The target was the oxidative damage protection protein from Acidiferrobacter.

Target sequence: MVQCRVLKRSAPGLERPPYPGELGQRIYDEVSQEAWRQWLDQLSVLMNDHHLNTADPDSQNDIEAMMRAFLFEGRPPVVKAAGGKK

Starting sequence of the 94-residue minibinder: SGKFRQLVEDYAKGKVNSLYLIMVFGAMGPKEQAEMLSELSEKELEIFFEIFLNRFGVNEEAIDFMNDIFEKAKDEEKRERLKKAFERVKKRLQ

This is the structural model for those sequences.
């Protein structure tokens, strides 16, 4: 059980960090199984709908930023905010 | 399932970002991770290990992460296949 930042309640956590390093540990500590699945589902939709720069090596930073916004800040991914860019 | 294998193939075709592939992999538990890796061809397996090590580095933490997964392989043959492929990629990147 973790205090899930996405669901804003206690929920079953991941069995282990989803990958090594600080970010993996933070996800393990703060994000539930359900929330991690929700993030992946949302990212899958965005990548399918956009097809654009997701294969681009530079897009790794953008994807990680979208993940952090969704998981830890309660916001939609940055690519979705493209319609809100000025 | 075969969904992960398809993602590795899509990455090889330039259709899928490597970080997305890593994140999908990370959503699985260690037993499922071992099963999914065991279903990859030798080429696909080395592609994934190279992606992983390029992202996280060839270091003790990253290596231990993968070895814990290999210990969940269904049998000795599958475990040794995974370990051997991982060693080849590790040496290539060192």
């Amino acid at each position: 059980m973790v205090q899930c930042r996405v669901l804003k309640r206690s929920a079953p956590g991941l069995e282990r960090p989803p990958y090594p390093g600080e970010l993996g540990q933070r996800i393990y500590d703060e994000v539930s199984q359900e929330a991690w699945r929700q993030w992946l589902d949302q990212l899958s939709v965005l990548m399918n709908d956009h097809h654009l720069n997701t294969a681009d090596p530079d897009s790794q930073n953008d994807i990680e930023a979208m993940m952090r916004a969704f998981l830890f800040e309660g916001r939609p991914p940055v690519v979705k905010a493209a319609g809100g860019k000025k | 399932s075969g969904k992960f294998r398809q993602l590795v193939e899509d990455y090889a075709k330039g259709k899928v970002n490597s970080l997305y592939l890593i994140m999908v992999f990370g959503a699985m538990g260690p037993k499922e991770q071992a099963e999914m890796l065991s279903e990859l061809s030798e080429k696909e397996l080395e592609i994934f290990f190279e992606i992983f090590l390029n992202r996280f580095g060839v270091n003790e933490e990253a290596i231990d992460f993968m070895n814990d997964i290999f210990e969940k392989a269904k049998d000795e043959e599958k475990r040794e296949r995974l370990k051997k492929a991982f060693e080849r990629v590790k040496k290539r990147l060192q």

All structures and effects on binding were computed rather than measured, and reflect how a predictive model judged the interface.

The first variant, p.Phe56Val, was flagged as probably binding more loosely than the starting sequence, which remained the parent. Binder Phe56, in helix 4, had rested against Tyr19 and Pro20 in a target loop. With valine, the complex could not be modelled reliably. A small, branched side chain plausibly covered those rings less well than phenylalanine.

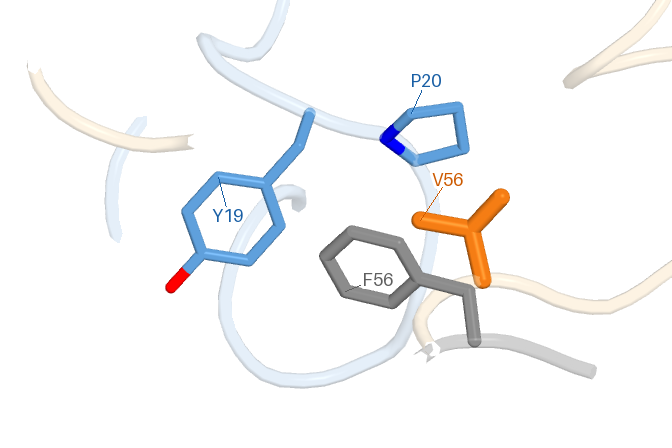
The p.Phe56Val site beside target Tyr19 and Pro20, with the old side chain in gray, the new one in orange and target residues in blue. Dashes in these pictures mark polar contacts in a single prediction; the text counts only contacts that most of the models share.

In comparison to the parent sequence, the binder carrying p.Ile22Phe and p.Arg55Gly showed a predicted loss of affinity and was set aside. Binder Ile22 in helix 2 had contacted target Tyr19, while Arg55 in helix 4 had formed a salt bridge with target Glu64. No dependable binding arrangement emerged. Crowding by the new ring, loss of the charge pair or loosening of the helix by glycine could each have contributed.

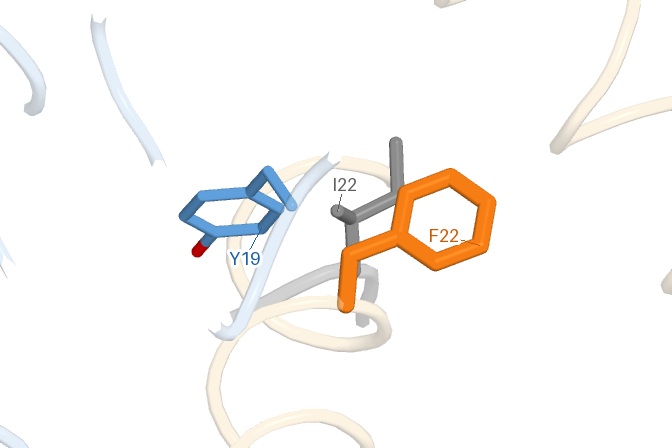
The p.Ile22Phe mutation beside target Tyr19.

Adding p.Val24Thr to the binder was expected to leave binding about the same, and the mutation was not kept. Valine and threonine both only grazed target Leu40 from helix 2. The two are similar in shape, and this marginal position apparently tolerated a hydroxyl group without benefiting from it.

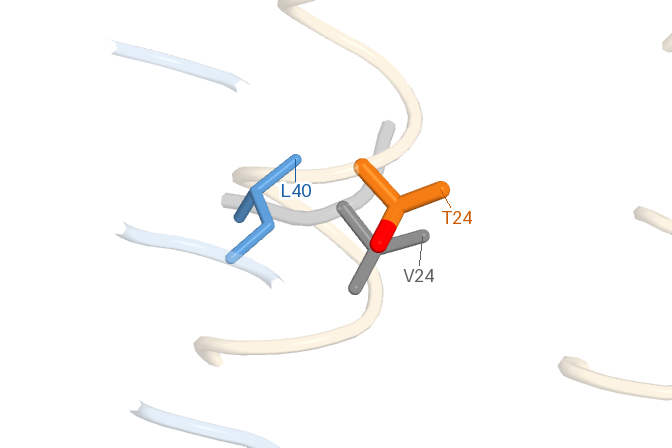
The p.Val24Thr mutation near target Leu40.

With p.Met23Phe in place, the target was predicted to be held more tightly, and this variant became the parent sequence. Binder Met23, in helix 2, had lain against target Trp36, Trp39, Ile63 and Met67. Phenylalanine kept all but Ile63, reached target Tyr19, Leu40 and Leu43, and made a hydrogen bond to Trp36 through its backbone. Its broad, rigid ring seemed to fill this aromatic and aliphatic pocket better than flexible methionine.

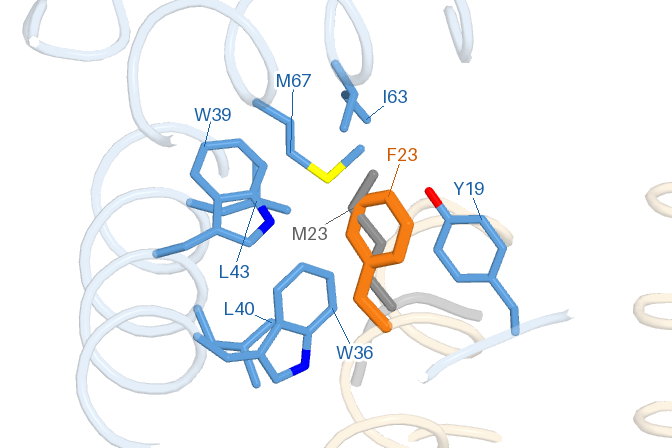
The p.Met23Phe mutation among target Tyr19, Trp36, Trp39, Leu40, Leu43, Ile63 and Met67.

Next to the parent sequence, the variant with p.Tyr20Leu and p.Gln33Asp was predicted to bind far worse, and it was dropped. Binder Tyr20 in helix 2 had covered target Leu43, Ser44 and Met47, whereas leucine missed Ser44. At position 33 in helix 3, a hydrogen bond to target Arg16 became a salt bridge. Neighbouring contacts shifted too, with binder Phe23 leaving target Trp36 and meeting Ile63. The shorter leucine may have reseated helix 2, although the mutations were not tested separately.

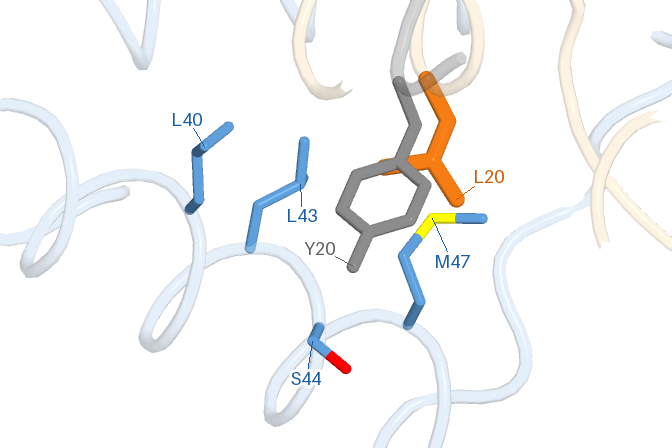
The p.Tyr20Leu mutation with target Leu40, Leu43, Ser44 and Met47.

Once p.Phe23Leu and p.Phe65Tyr were made, the modelled grip on the target was far looser, so neither was retained. Binder Leu23 reached only target Tyr19 and Met67, leaving the pocket's tryptophans and leucines behind. In helix 5, Tyr65 preserved the packing against target Arg16, Pro18, Tyr19 and Pro20, while a hydrogen bond to Arg16 gave way to one with the Pro18 backbone. The underfilled pocket appeared the likelier cause, but this pairing could not establish it.

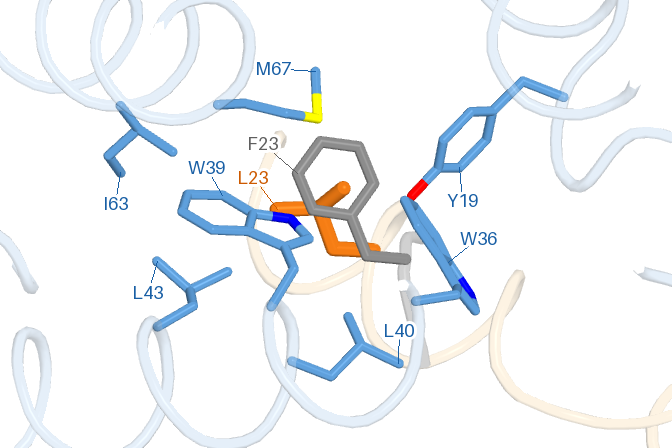
The p.Phe23Leu mutation among target residues including Tyr19, Trp36, Trp39 and Met67.

The p.Phe56Trp variant was flagged as probably looser than the parent sequence and went no further. Tryptophan still lay against target Tyr19 and Pro20, but binder Ile69 lost contact with target Arg16. The local contacts did not explain the decline. Since both a smaller and a larger residue had fared worse, the site seemed to suit the size and shape of phenylalanine.

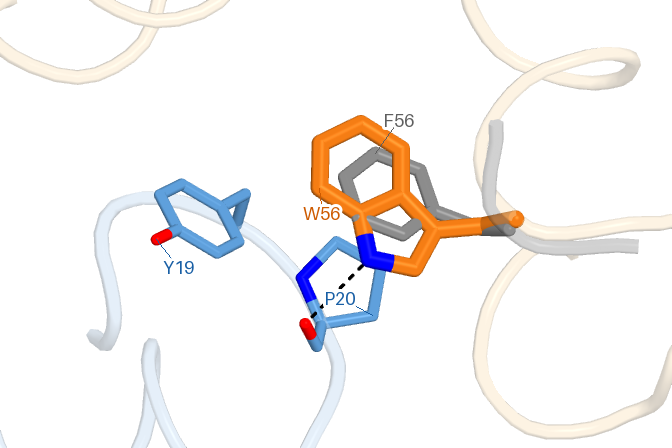
The p.Phe56Trp mutation beside target Tyr19 and Pro20.

Compared with the parent sequence, the binder carrying p.Leu19Asn and p.Phe56Val showed a large loss of computed affinity and was discarded. Binder Leu19 in helix 2 had leaned on target Gln60 and Ile63, and Phe56 on target Tyr19 and Pro20. The variant could not be placed on the target with confidence. The decline exceeded that for p.Phe56Val alone, hinting that polar asparagine replaced leucine poorly, though the two variants had different parents.

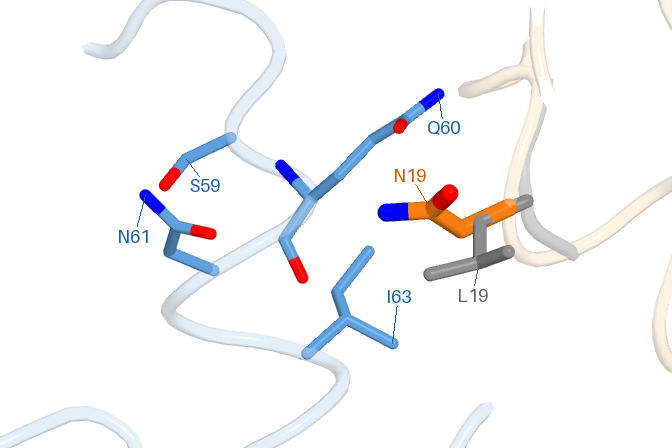
The p.Leu19Asn mutation, with the variant laid onto the earlier design's pose, near target Ser59, Gln60, Asn61 and Ile63.

Introducing p.Arg55Leu was expected to make binding weaker, and the parent sequence stood. Binder Arg55 had formed a hydrogen bond with target Gln60 as well as its salt bridge with Glu64. The leucine side chain, able to make neither, merely brushed Gln60, and binder Ile22 also parted from target Tyr19. This polar patch appeared to favor a long, positively charged partner.

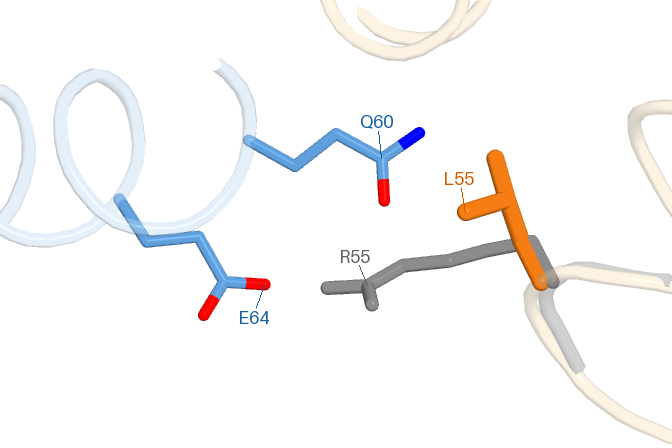
The p.Arg55Leu mutation with target Gln60 and Glu64.

Had p.Val16Trp been adopted, the target would have been held far more weakly, according to the prediction. Binder Val16, in the loop before helix 2, had made no consistent target contact. Tryptophan reached target Met47, but binder Phe23 lost its packing and hydrogen bond with target Trp36, and binder Glu61 came away from target Pro20. The bulky ring may have gained its contact by displacing the binder elsewhere.

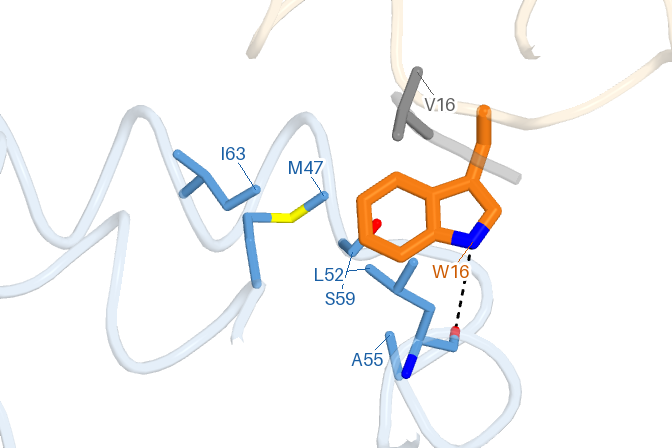
The p.Val16Trp mutation, with the old binder laid onto the new pose, near target Met47, Leu52, Ala55, Ser59 and Ile63.

Beside the parent sequence, the p.Arg55His variant bound worse in the model and was also rejected. Histidine only skimmed target Glu64, without arginine's salt bridge or its hydrogen bond to Gln60. Binder Glu61, in helix 5, also lost its contact with target Pro20 and its hydrogen bond to the Gly21 backbone. Histidine is shorter than arginine and mostly uncharged at neutral pH, so this result again suggested a need for reach and charge.

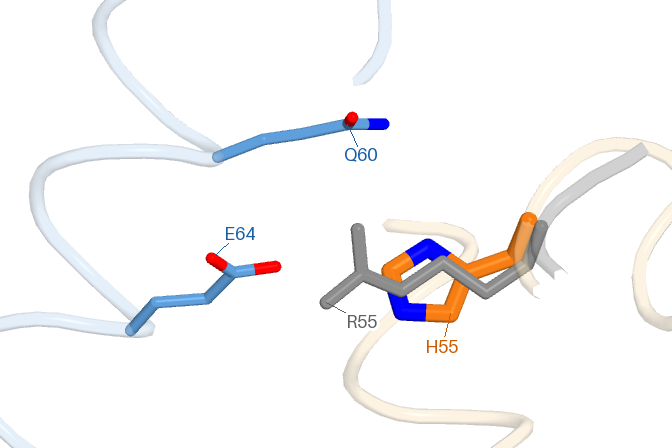
The p.Arg55His mutation with target Gln60 and Glu64.

After p.Asn17His and p.Ala62Thr were made, the binder was predicted to grip more tightly, and both entered the parent sequence. Binder loop residue Asn17 had touched target Ile63; histidine kept that contact, lay against Gln60 and hydrogen-bonded to Ser59. In helix 5, Thr62 settled against target Pro20, which alanine had scarcely reached. A salt bridge also appeared between binder Asp68 and target Arg16. Both modest enlargements may have closed gaps, but their contributions could not be separated.

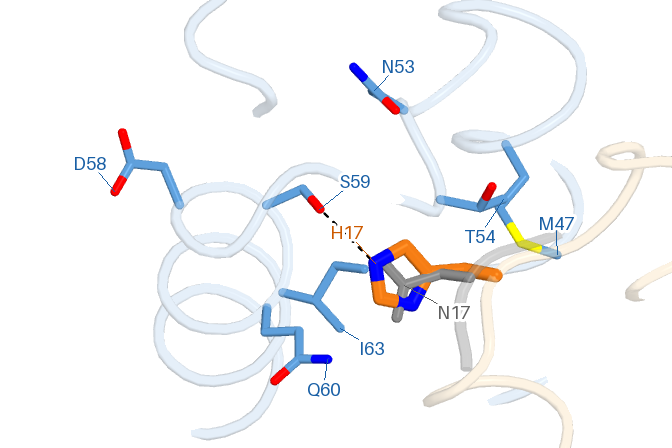
The p.Asn17His mutation among target residues including Thr54, Ser59, Gln60 and Ile63.

On its own, p.Phe23Leu was flagged as probably binding far more loosely than the new parent sequence, and phenylalanine stayed. Leucine still touched target Tyr19, Trp36, Trp39 and Met67 but lost Leu40, Leu43 and the hydrogen bond to Trp36. The salt bridge from binder Asp68 to target Arg16 also disappeared. Together with the methionine comparison, this implied that hydrophobicity alone was insufficient and that the pocket favored the volume and flat face of a ring.

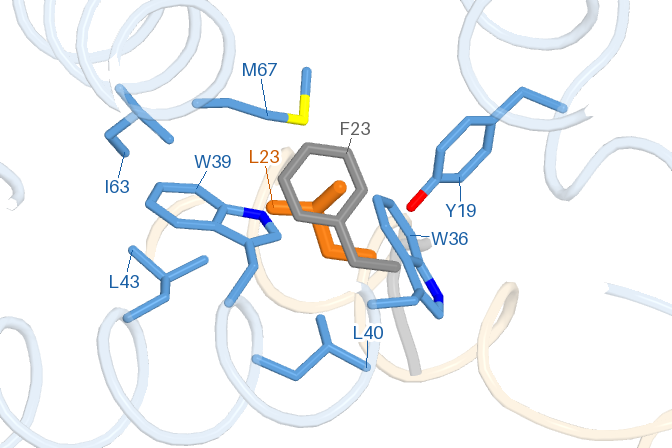
The p.Phe23Leu mutation among target residues including Trp36, Trp39, Leu40 and Leu43.

Relative to the parent sequence, the binder carrying p.Tyr20Phe and p.Val24Met showed a large predicted loss of affinity and was not pursued. Binder Phe20 kept tyrosine's contacts with target Leu43, Ser44 and Met47, and Met24 pressed against target Leu40, which valine had only grazed. Binder Asp68 again lost its salt bridge to target Arg16. These changes did not readily explain so large a decline, which could have stemmed from the missing hydroxyl, the longer methionine or both.

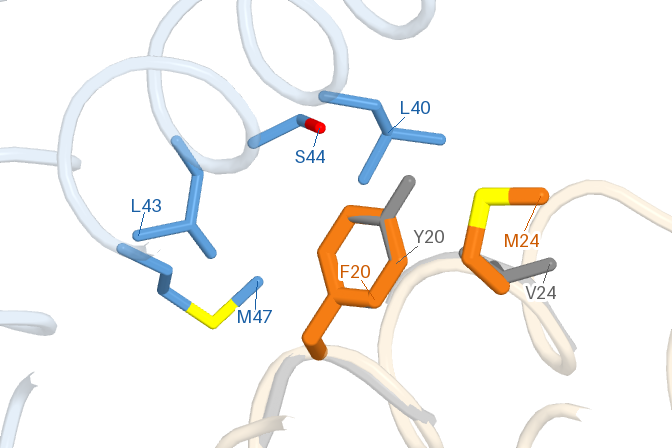
The p.Tyr20Phe and p.Val24Met mutations with target Leu40, Leu43, Ser44 and Met47.

Adding p.Arg5Lys and p.Phe25Leu was expected to make binding tighter, and both were carried forward. Neither position 5 in helix 1 nor position 25 in helix 2 contacted the target consistently, before or after. Elsewhere, binder Tyr20 gained contact with target Leu40, while binder Thr62 lost target Pro20. The contacts offered no direct explanation, though altered packing within the binder may have adjusted how helix 2 met the target.

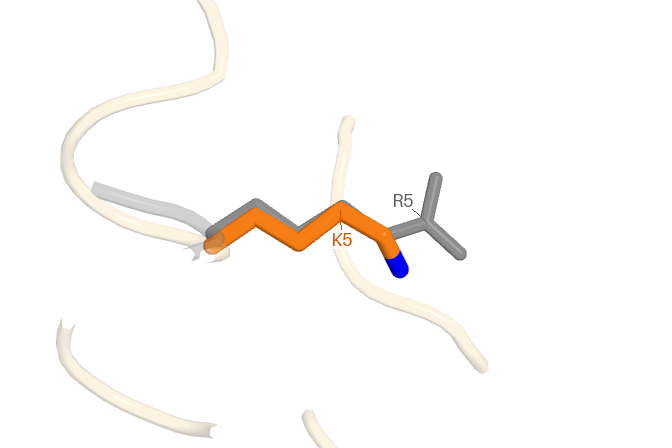
The p.Arg5Lys mutation, with no target residue close enough to be drawn.

With p.Val16Ile and p.Phe65Ile in place, the target was predicted to be held more weakly, so the parent sequence was kept. Binder Val16 by then touched target Met47, as did its replacement. Binder Phe65 had spanned target Arg16, Pro18, Tyr19 and Pro20, whereas Ile65 reached only Pro20, with which binder Glu61 also lost contact. Gains elsewhere, including a hydrogen bond from binder Ser18 to target Gln60, did not compensate. Reduced coverage of the target loop was a plausible cause, although neither mutation was isolated.

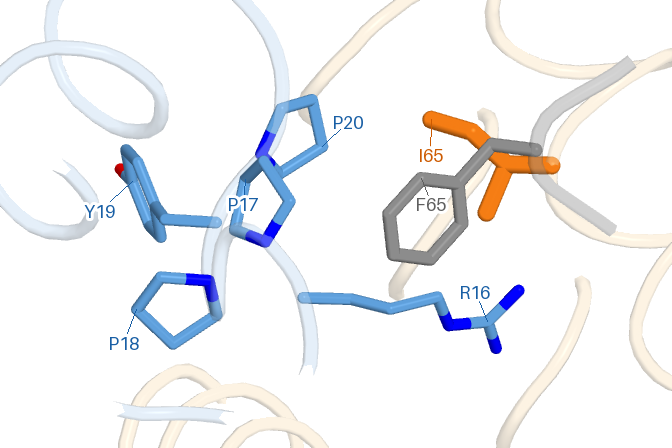
The p.Phe65Ile mutation beside target Arg16, Pro17, Pro18, Tyr19 and Pro20.

The best design overall carried p.Arg5Lys, p.Asn17His, p.Met23Phe, p.Phe25Leu and p.Ala62Thr. It was predicted to bind far better than the starting sequence, through a confidently modelled interface.

Final sequence: SGKFKQLVEDYAKGKVHSLYLIFVLGAMGPKEQAEMLSELSEKELEIFFEIFLNRFGVNEETIDFMNDIFEKAKDEEKRERLKKAFERVKKRLQ

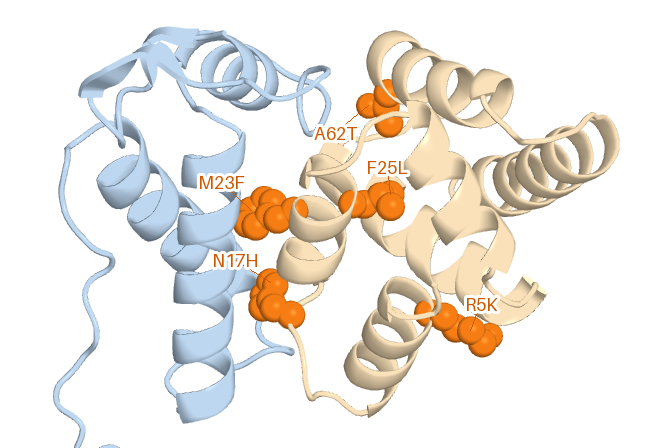
The whole final complex, with the target in pale blue, the binder in pale orange and side chains that differ from the start as orange spheres.

The predictions favored a binder that engaged both the target's hydrophobic helical surface and its proline-rich loop. The clearest preference was for phenylalanine at binder position 23, in the pocket lined by target Tyr19, Trp36, Trp39, Leu40, Leu43 and Met67. Binder Leu19 and Tyr20 extended this packing toward target Ile63 and Met47, respectively, while Ile22, Phe52, Phe56 and Phe65 covered the loop around target Tyr19 and Pro20. Among polar contacts, the predictions favored a long, positive arginine at binder position 55, opposite target Glu64. Binder His17, beside target Ser59, was supported only by a paired mutation, as were the preferences at positions 19, 20, 22 and 65; position 52 was never varied.

The changes to avoid, on these predictions, were an aliphatic residue in place of binder Phe23, a smaller or bulkier replacement for Phe56, a shorter, neutral residue at position 55 and a large ring at position 16. A new local contact was no guarantee of better predicted binding, especially when contacts in the pocket or along the target loop were lost with it.